The starting design is a 90-residue minibinder that rests two helices against loops and neighbouring strands of argininosuccinate lyase from Erythrobacteraceae.

Target sequence, possibly one domain of the protein: MSNRTWLGLCAGAALAFTGATGALAQMYEKIMLVNSTGYTIAQIYISPATSDSWEEDVLDWDVLDDGQQFEVDFRRAENTCDWDLKVVYSDGSDAIWHGLDLCEDWHFELFYNARTGDTHLTASS

Starting binder: QPVSDMTDEDRDRIIRAQLAQMDATEPYMTSERSRRLYRRLKRLQRKYKMRYLRRKARGAPISEEDNRIMQQILDVYEELMEQVAKEMAQ

Binder residues Asp12, Ile15, Arg16 and Leu19 of helix 1, with Tyr48, Lys49 and Tyr52 of helix 2, surround the target's Trp61, which lies in an acidic loop. Helix 2 also reaches the target's strand residues Ala42 and Gln43. All structures and effects on binding here are computed rather than measured.

What does Ile15Leu + Arg16Gly do to the starting design? It brings a large predicted loss. Leu15 still lies against target Trp61, but Gly16 hardly reaches the ring and loses arginine's salt bridge to target Asp62. Glycine may both uncover the ring and loosen helix 1, although the two mutations are not separated. The start remains the working design.

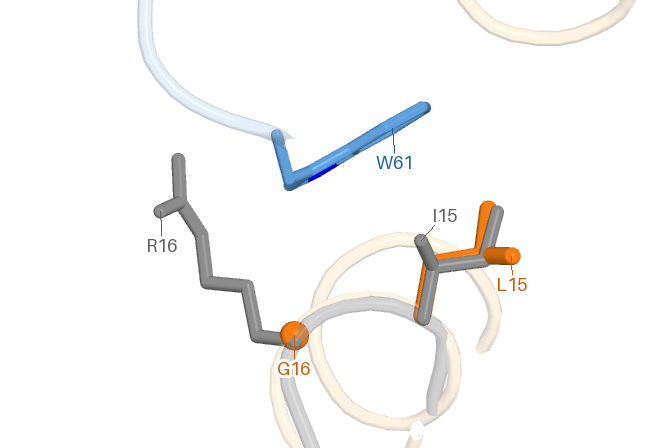
Ile15Leu + Arg16Gly beside target Trp61, with the old binder laid onto the new pose, old side chains in gray, new ones in orange and target residues in blue. Here and below, any dashes link polar atoms that lie close in one sampled model; a bond that most other predictions lack is treated as absent in the text.

How does Asp12Lys + Leu19Phe fare? This candidate is a poorer predicted binder and is dropped. Lys12 touches target Trp61 without the hydrogen bond that aspartate accepts, while Phe19 keeps leucine's contacts with target Asp60 and Trp61. The missing bond or the bulkier side chain at 19 could be responsible.

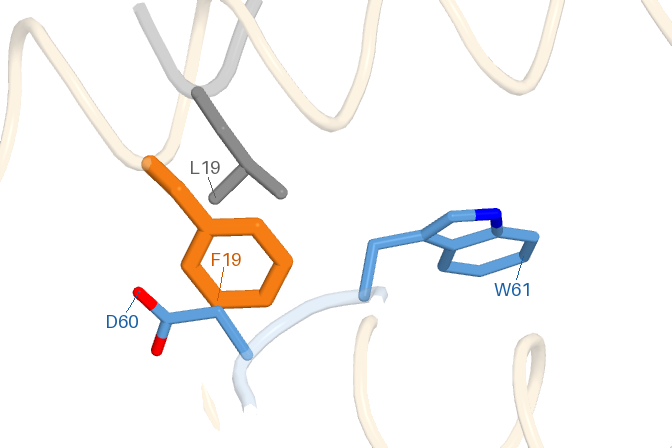
Leu19Phe with target Asp60 and Trp61.

What follows from Lys49Ser, in helix 2? The candidate is predicted to bind far more weakly. Lys49 donates hydrogen bonds to the target backbone at Ala42, Asp60 and Asp62, pairs with target Asp57, and lies along Asp60 and Trp61. The serine variant cannot be placed reliably, probably because a short, neutral side chain cannot serve this cluster of oxygens. Lysine stays.

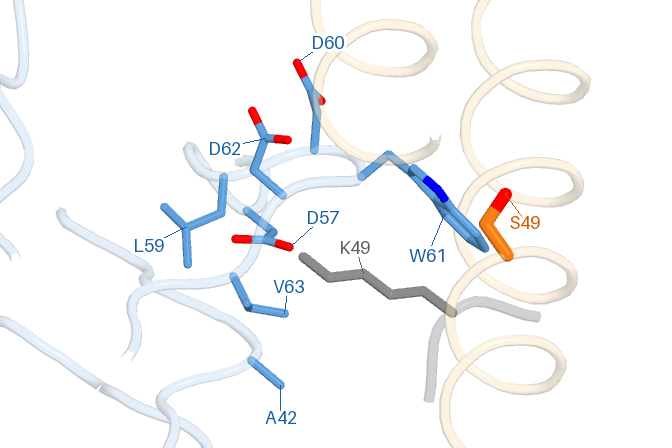
Lys49Ser laid onto the earlier pose, among target Ala42, Asp57, Asp60, Trp61 and Asp62.

What is the effect of Leu53Ile + Arg54Ala? The predicted effect is positive, and both mutations enter the working design. Leu53 sits against target Ala42 and Val63, whereas Ile53 only grazes them and Ser90. Ala54 gives up arginine's faint contact with target Ser90 and Asp91. Binder Arg46 gains a hydrogen bond to target Tyr45, so the helix may settle differently, but the local contacts do not explain the gain.

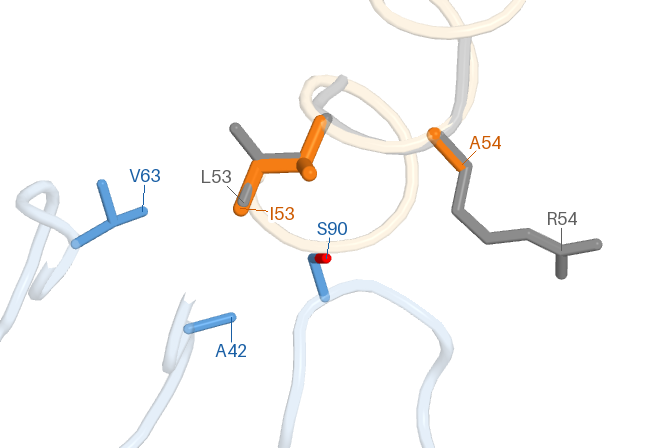
Leu53Ile + Arg54Ala near target Ala42, Val63 and Ser90, with the old binder laid onto the new pose.

Where does Asp12Asn + Leu19Ser lead? To a large predicted loss, so neither is kept. Asp12 hydrogen-bonds to target Trp61 and Leu19 covers target Asp60 and Trp61; the new contacts are too uncertain to describe. A small polar serine plausibly leaves the ring exposed, though Asn12 may contribute.

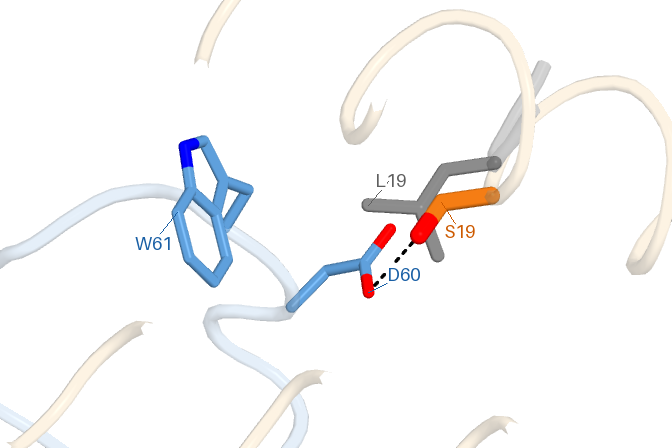
Leu19Ser with target Asp60 and Trp61.

How does Asp12Ser + Ile53Leu compare? Predicted binding is about the same, and the working design stands. Ser12 preserves the hydrogen bond to target Trp61 and also rests against it. Leu53 meets target Val63 more fully, while binder Lys49 gains contact with target Ala42 and loses its salt bridge to Asp57. These shifts may offset one another.

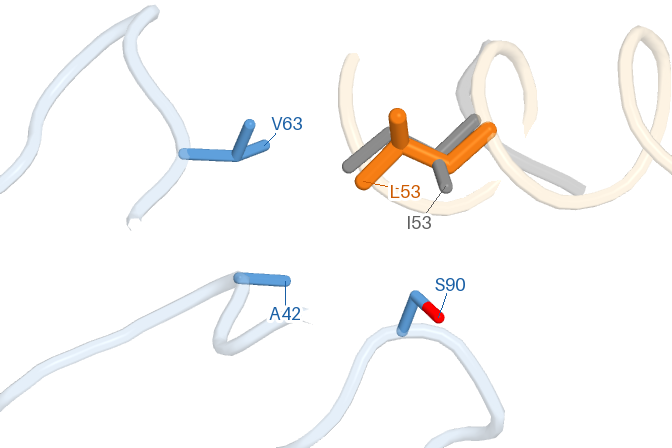
Ile53Leu with target Ala42, Val63 and Ser90.

What happens with Tyr38Arg, in helix 2? The candidate is predicted to bind more tightly and becomes the working design. Tyrosine's hydrogen bond to target Glu56 gives way to a salt bridge with the same residue. This mutation stands alone, so the gain belongs to it, most likely because a positive charge complements the acidic loop.

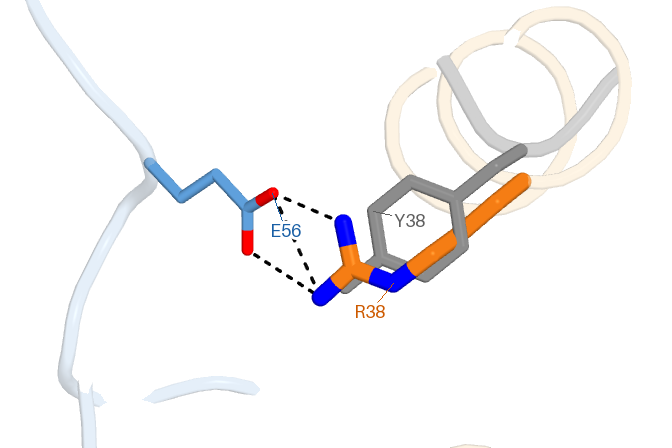
Tyr38Arg with target Glu56.

What comes of Ile15Trp + Lys49His? The predicted effect is strongly negative, and the pair is discarded. No dependable arrangement replaces Ile15's contact with target Trp61 or Lys49's network. Histidine is shorter than lysine and mostly uncharged, so it may fail as serine does, while Trp15 could also crowd the target's ring.

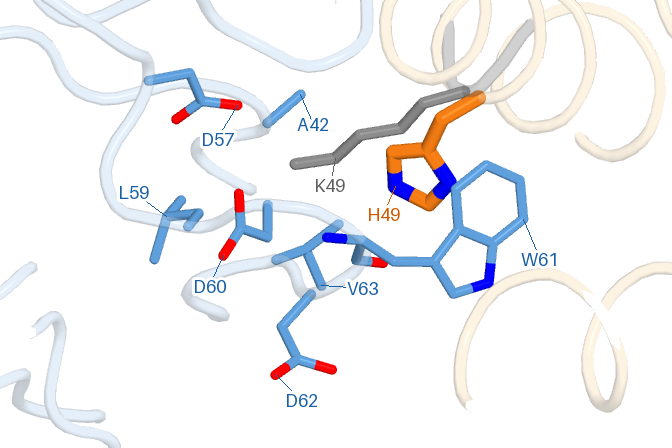
Lys49His laid onto the earlier pose, among target Ala42, Asp57, Asp60, Trp61 and Asp62.

How does the binder respond to Lys42Arg + Arg46Trp? It becomes a much poorer predicted binder. In the working design, which is retained, Lys42 forms salt bridges with target Glu56 and Asp60, and Arg46 touches target Gln43 and hydrogen-bonds to Tyr45. The candidate's placement is uncertain. Tryptophan removes a positive charge and adds rigid bulk, while Arg42 keeps its charge in a different shape; either could disturb helix 2's fit.

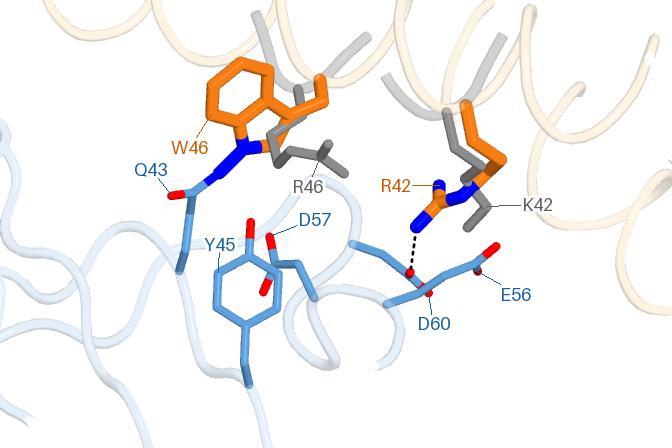
Lys42Arg + Arg46Trp with target Gln43, Tyr45, Glu56, Asp57 and Asp60.

What about Gln21Ile, in helix 1? Predicted binding is essentially unchanged, and Gln21 stays. Neither side chain makes a lasting contact with the target, which probably explains why exchanging polar for hydrophobic matters so little.

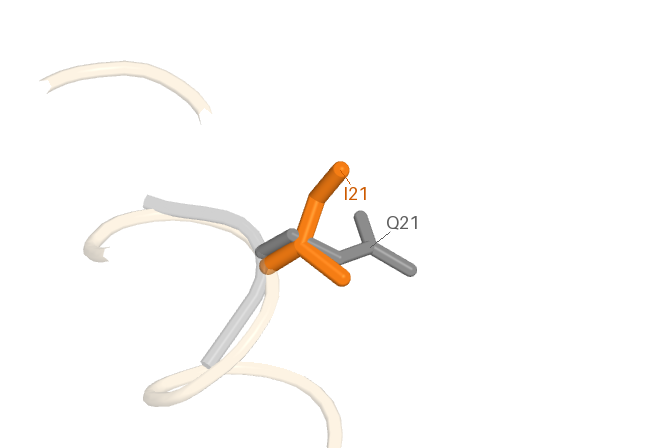
Gln21Ile, with no target residue near enough to draw.

What does Arg38Asn + Met50Ser produce? A large predicted loss, and it is set aside. The mutations remove the charge that pairs with target Glu56 and the methionine lying over target Ala42 and Gln43, and no trustworthy pose results. Helix 2 may lose its hold on loop and strand together, but each mutation's share is unknown.

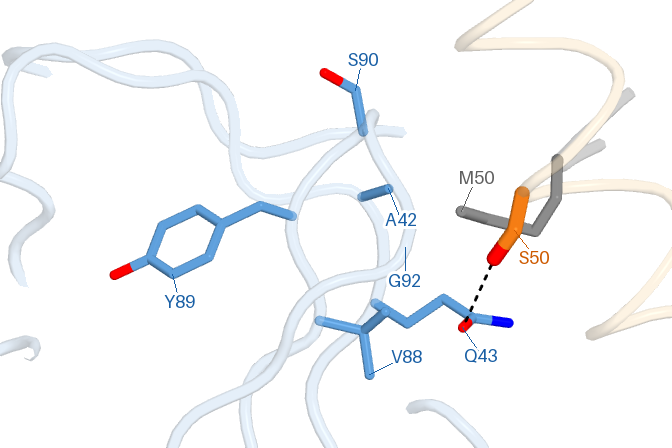
Met50Ser with target Ala42, Gln43, Val88, Tyr89, Ser90 and Gly92.

How does Tyr48Leu + Ile53Leu turn out? It is a better predicted binder, and both mutations are carried forward. Leu48 contacts target Trp61 as tyrosine does, and Leu53 reaches target Val63 as well as Ser90, isoleucine's partner at this stage. Binder Met50 also gains target Ser90, and binder Asp23 no longer sits close to the like-charged target Asp60. Closer fit around Ser90 and less repulsion may outweigh two lost contacts, binder Lys49 with target Asp60 and binder Tyr52 with target Trp61. Neither mutation can take sole credit.

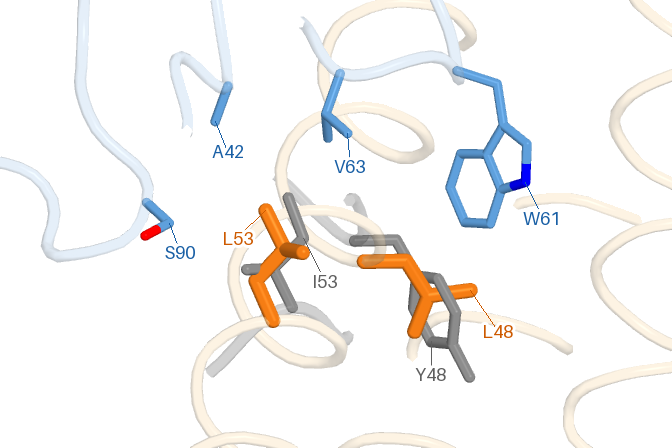
Tyr48Leu + Ile53Leu with target Ala42, Trp61, Val63 and Ser90.

What does Asp12Ser do on its own? The predicted effect is roughly neutral, so Asp12 remains. Serine again hydrogen-bonds to target Trp61 and touches it, suggesting that this position does not need a negative charge.

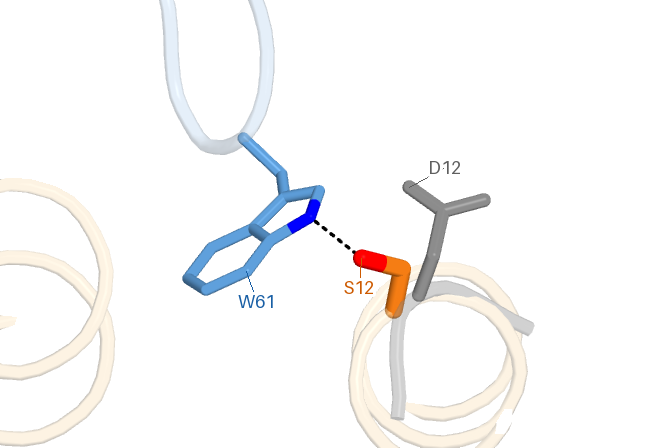
Asp12Ser with target Trp61.

What results from Arg46Ser + Leu48Tyr? There is no clear predicted gain or loss, and the pair is not adopted. Ser46 trades arginine's hydrogen bond to target Tyr45 for bonds to target Gln43 and Asp57. Tyr48 keeps contact with target Trp61 and binder Tyr52 regains it, while binder Leu53 leaves target Serine 90. A small polar residue seems workable at 46, at least alongside Tyr48.

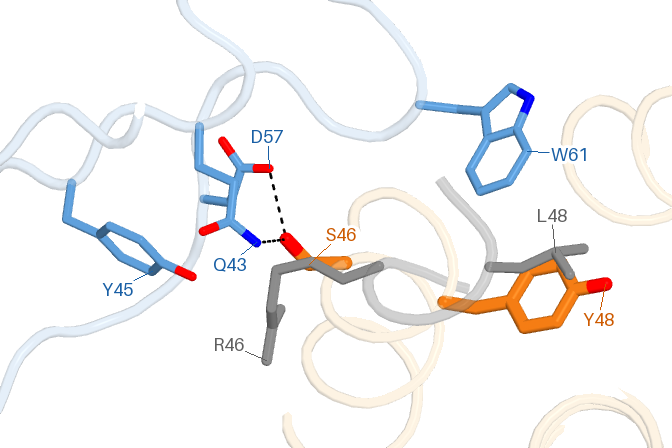
Arg46Ser + Leu48Tyr with target Gln43, Tyr45, Asp57 and Trp61.

How does Lys49Met fare? It is predicted to bind far more weakly, and lysine is kept. Methionine approaches lysine's length and could in principle lie along target Trp61, yet the candidate finds no convincing position. The likely missing piece is the ammonium group, which bonds to the target backbone and pairs with its Asp57.

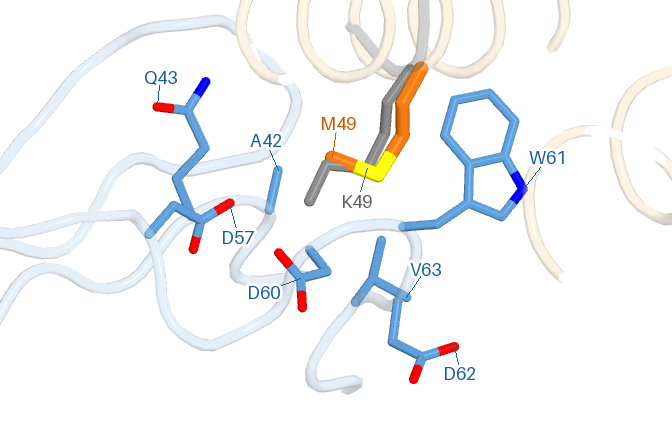
Lys49Met laid onto the earlier pose, among target Ala42, Asp57, Asp60, Trp61 and Asp62.

What is the effect of Arg16Phe? Predicted binding holds about level, and Arg16 stays. Phenylalanine loses the salt bridge to target Asp62 but lies against both that residue and Trp61. Taken with the glycine candidate, this suggests that covering the ring matters more here than charge.

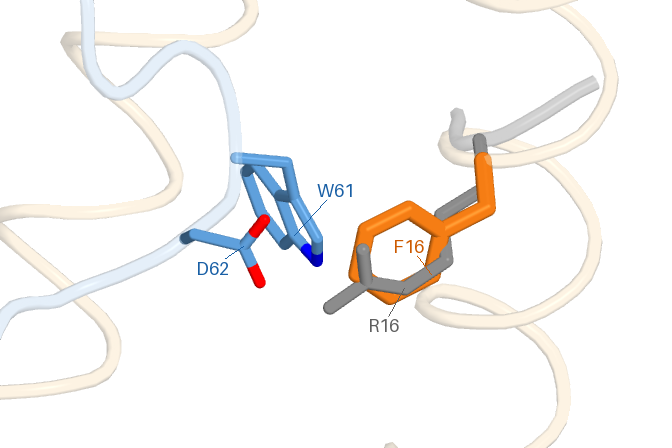
Arg16Phe with target Trp61 and Asp62.

The best design overall carries Tyr38Arg + Tyr48Leu + Arg54Ala, with position 53 back at leucine. It is a far better predicted binder than the start, and its interface is modelled with confidence.

Final binder: QPVSDMTDEDRDRIIRAQLAQMDATEPYMTSERSRRLRRRLKRLQRKLKMRYLARKARGAPISEEDNRIMQQILDVYEELMEQVAKEMAQ

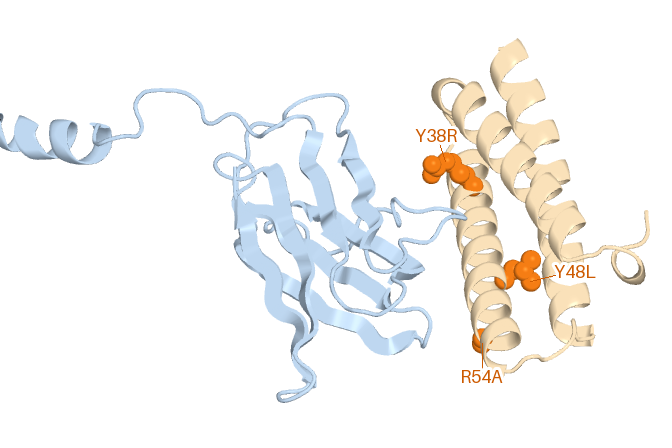
The whole final complex, with the target in pale blue, the binder in pale orange and the side chains from Tyr38Arg + Tyr48Leu + Arg54Ala as orange spheres.

The predictions favor a binder that encloses target Trp61 and brings positive charge to the acidic loop around it. The clearest requirement is lysine at binder position 49, bonding to the target backbone at Ala42, Asp60 and Asp62. Arginine at 38 is favored opposite target Glu56, and Lys42 pairs with target Asp60. Around the ring, the preferred binder has aliphatic residues at 15, 19 and 48 (where tyrosine can also serve), a large side chain such as arginine or phenylalanine at 16, and a small hydrogen-bonding one such as aspartate or serine at 12. Toward the strands, it has a polar residue at 46, hydrophobic Met50 and Leu53 over target Ala42, Val63 and Ser90, and alanine at 54.

Above all, the predictions argue against replacing Lys49. On the weaker evidence of paired mutations, they also discourage glycine at 16, serine at 19 or 50, tryptophan at 15 or 46, asparagine at 38, and Lys12 together with Phe19.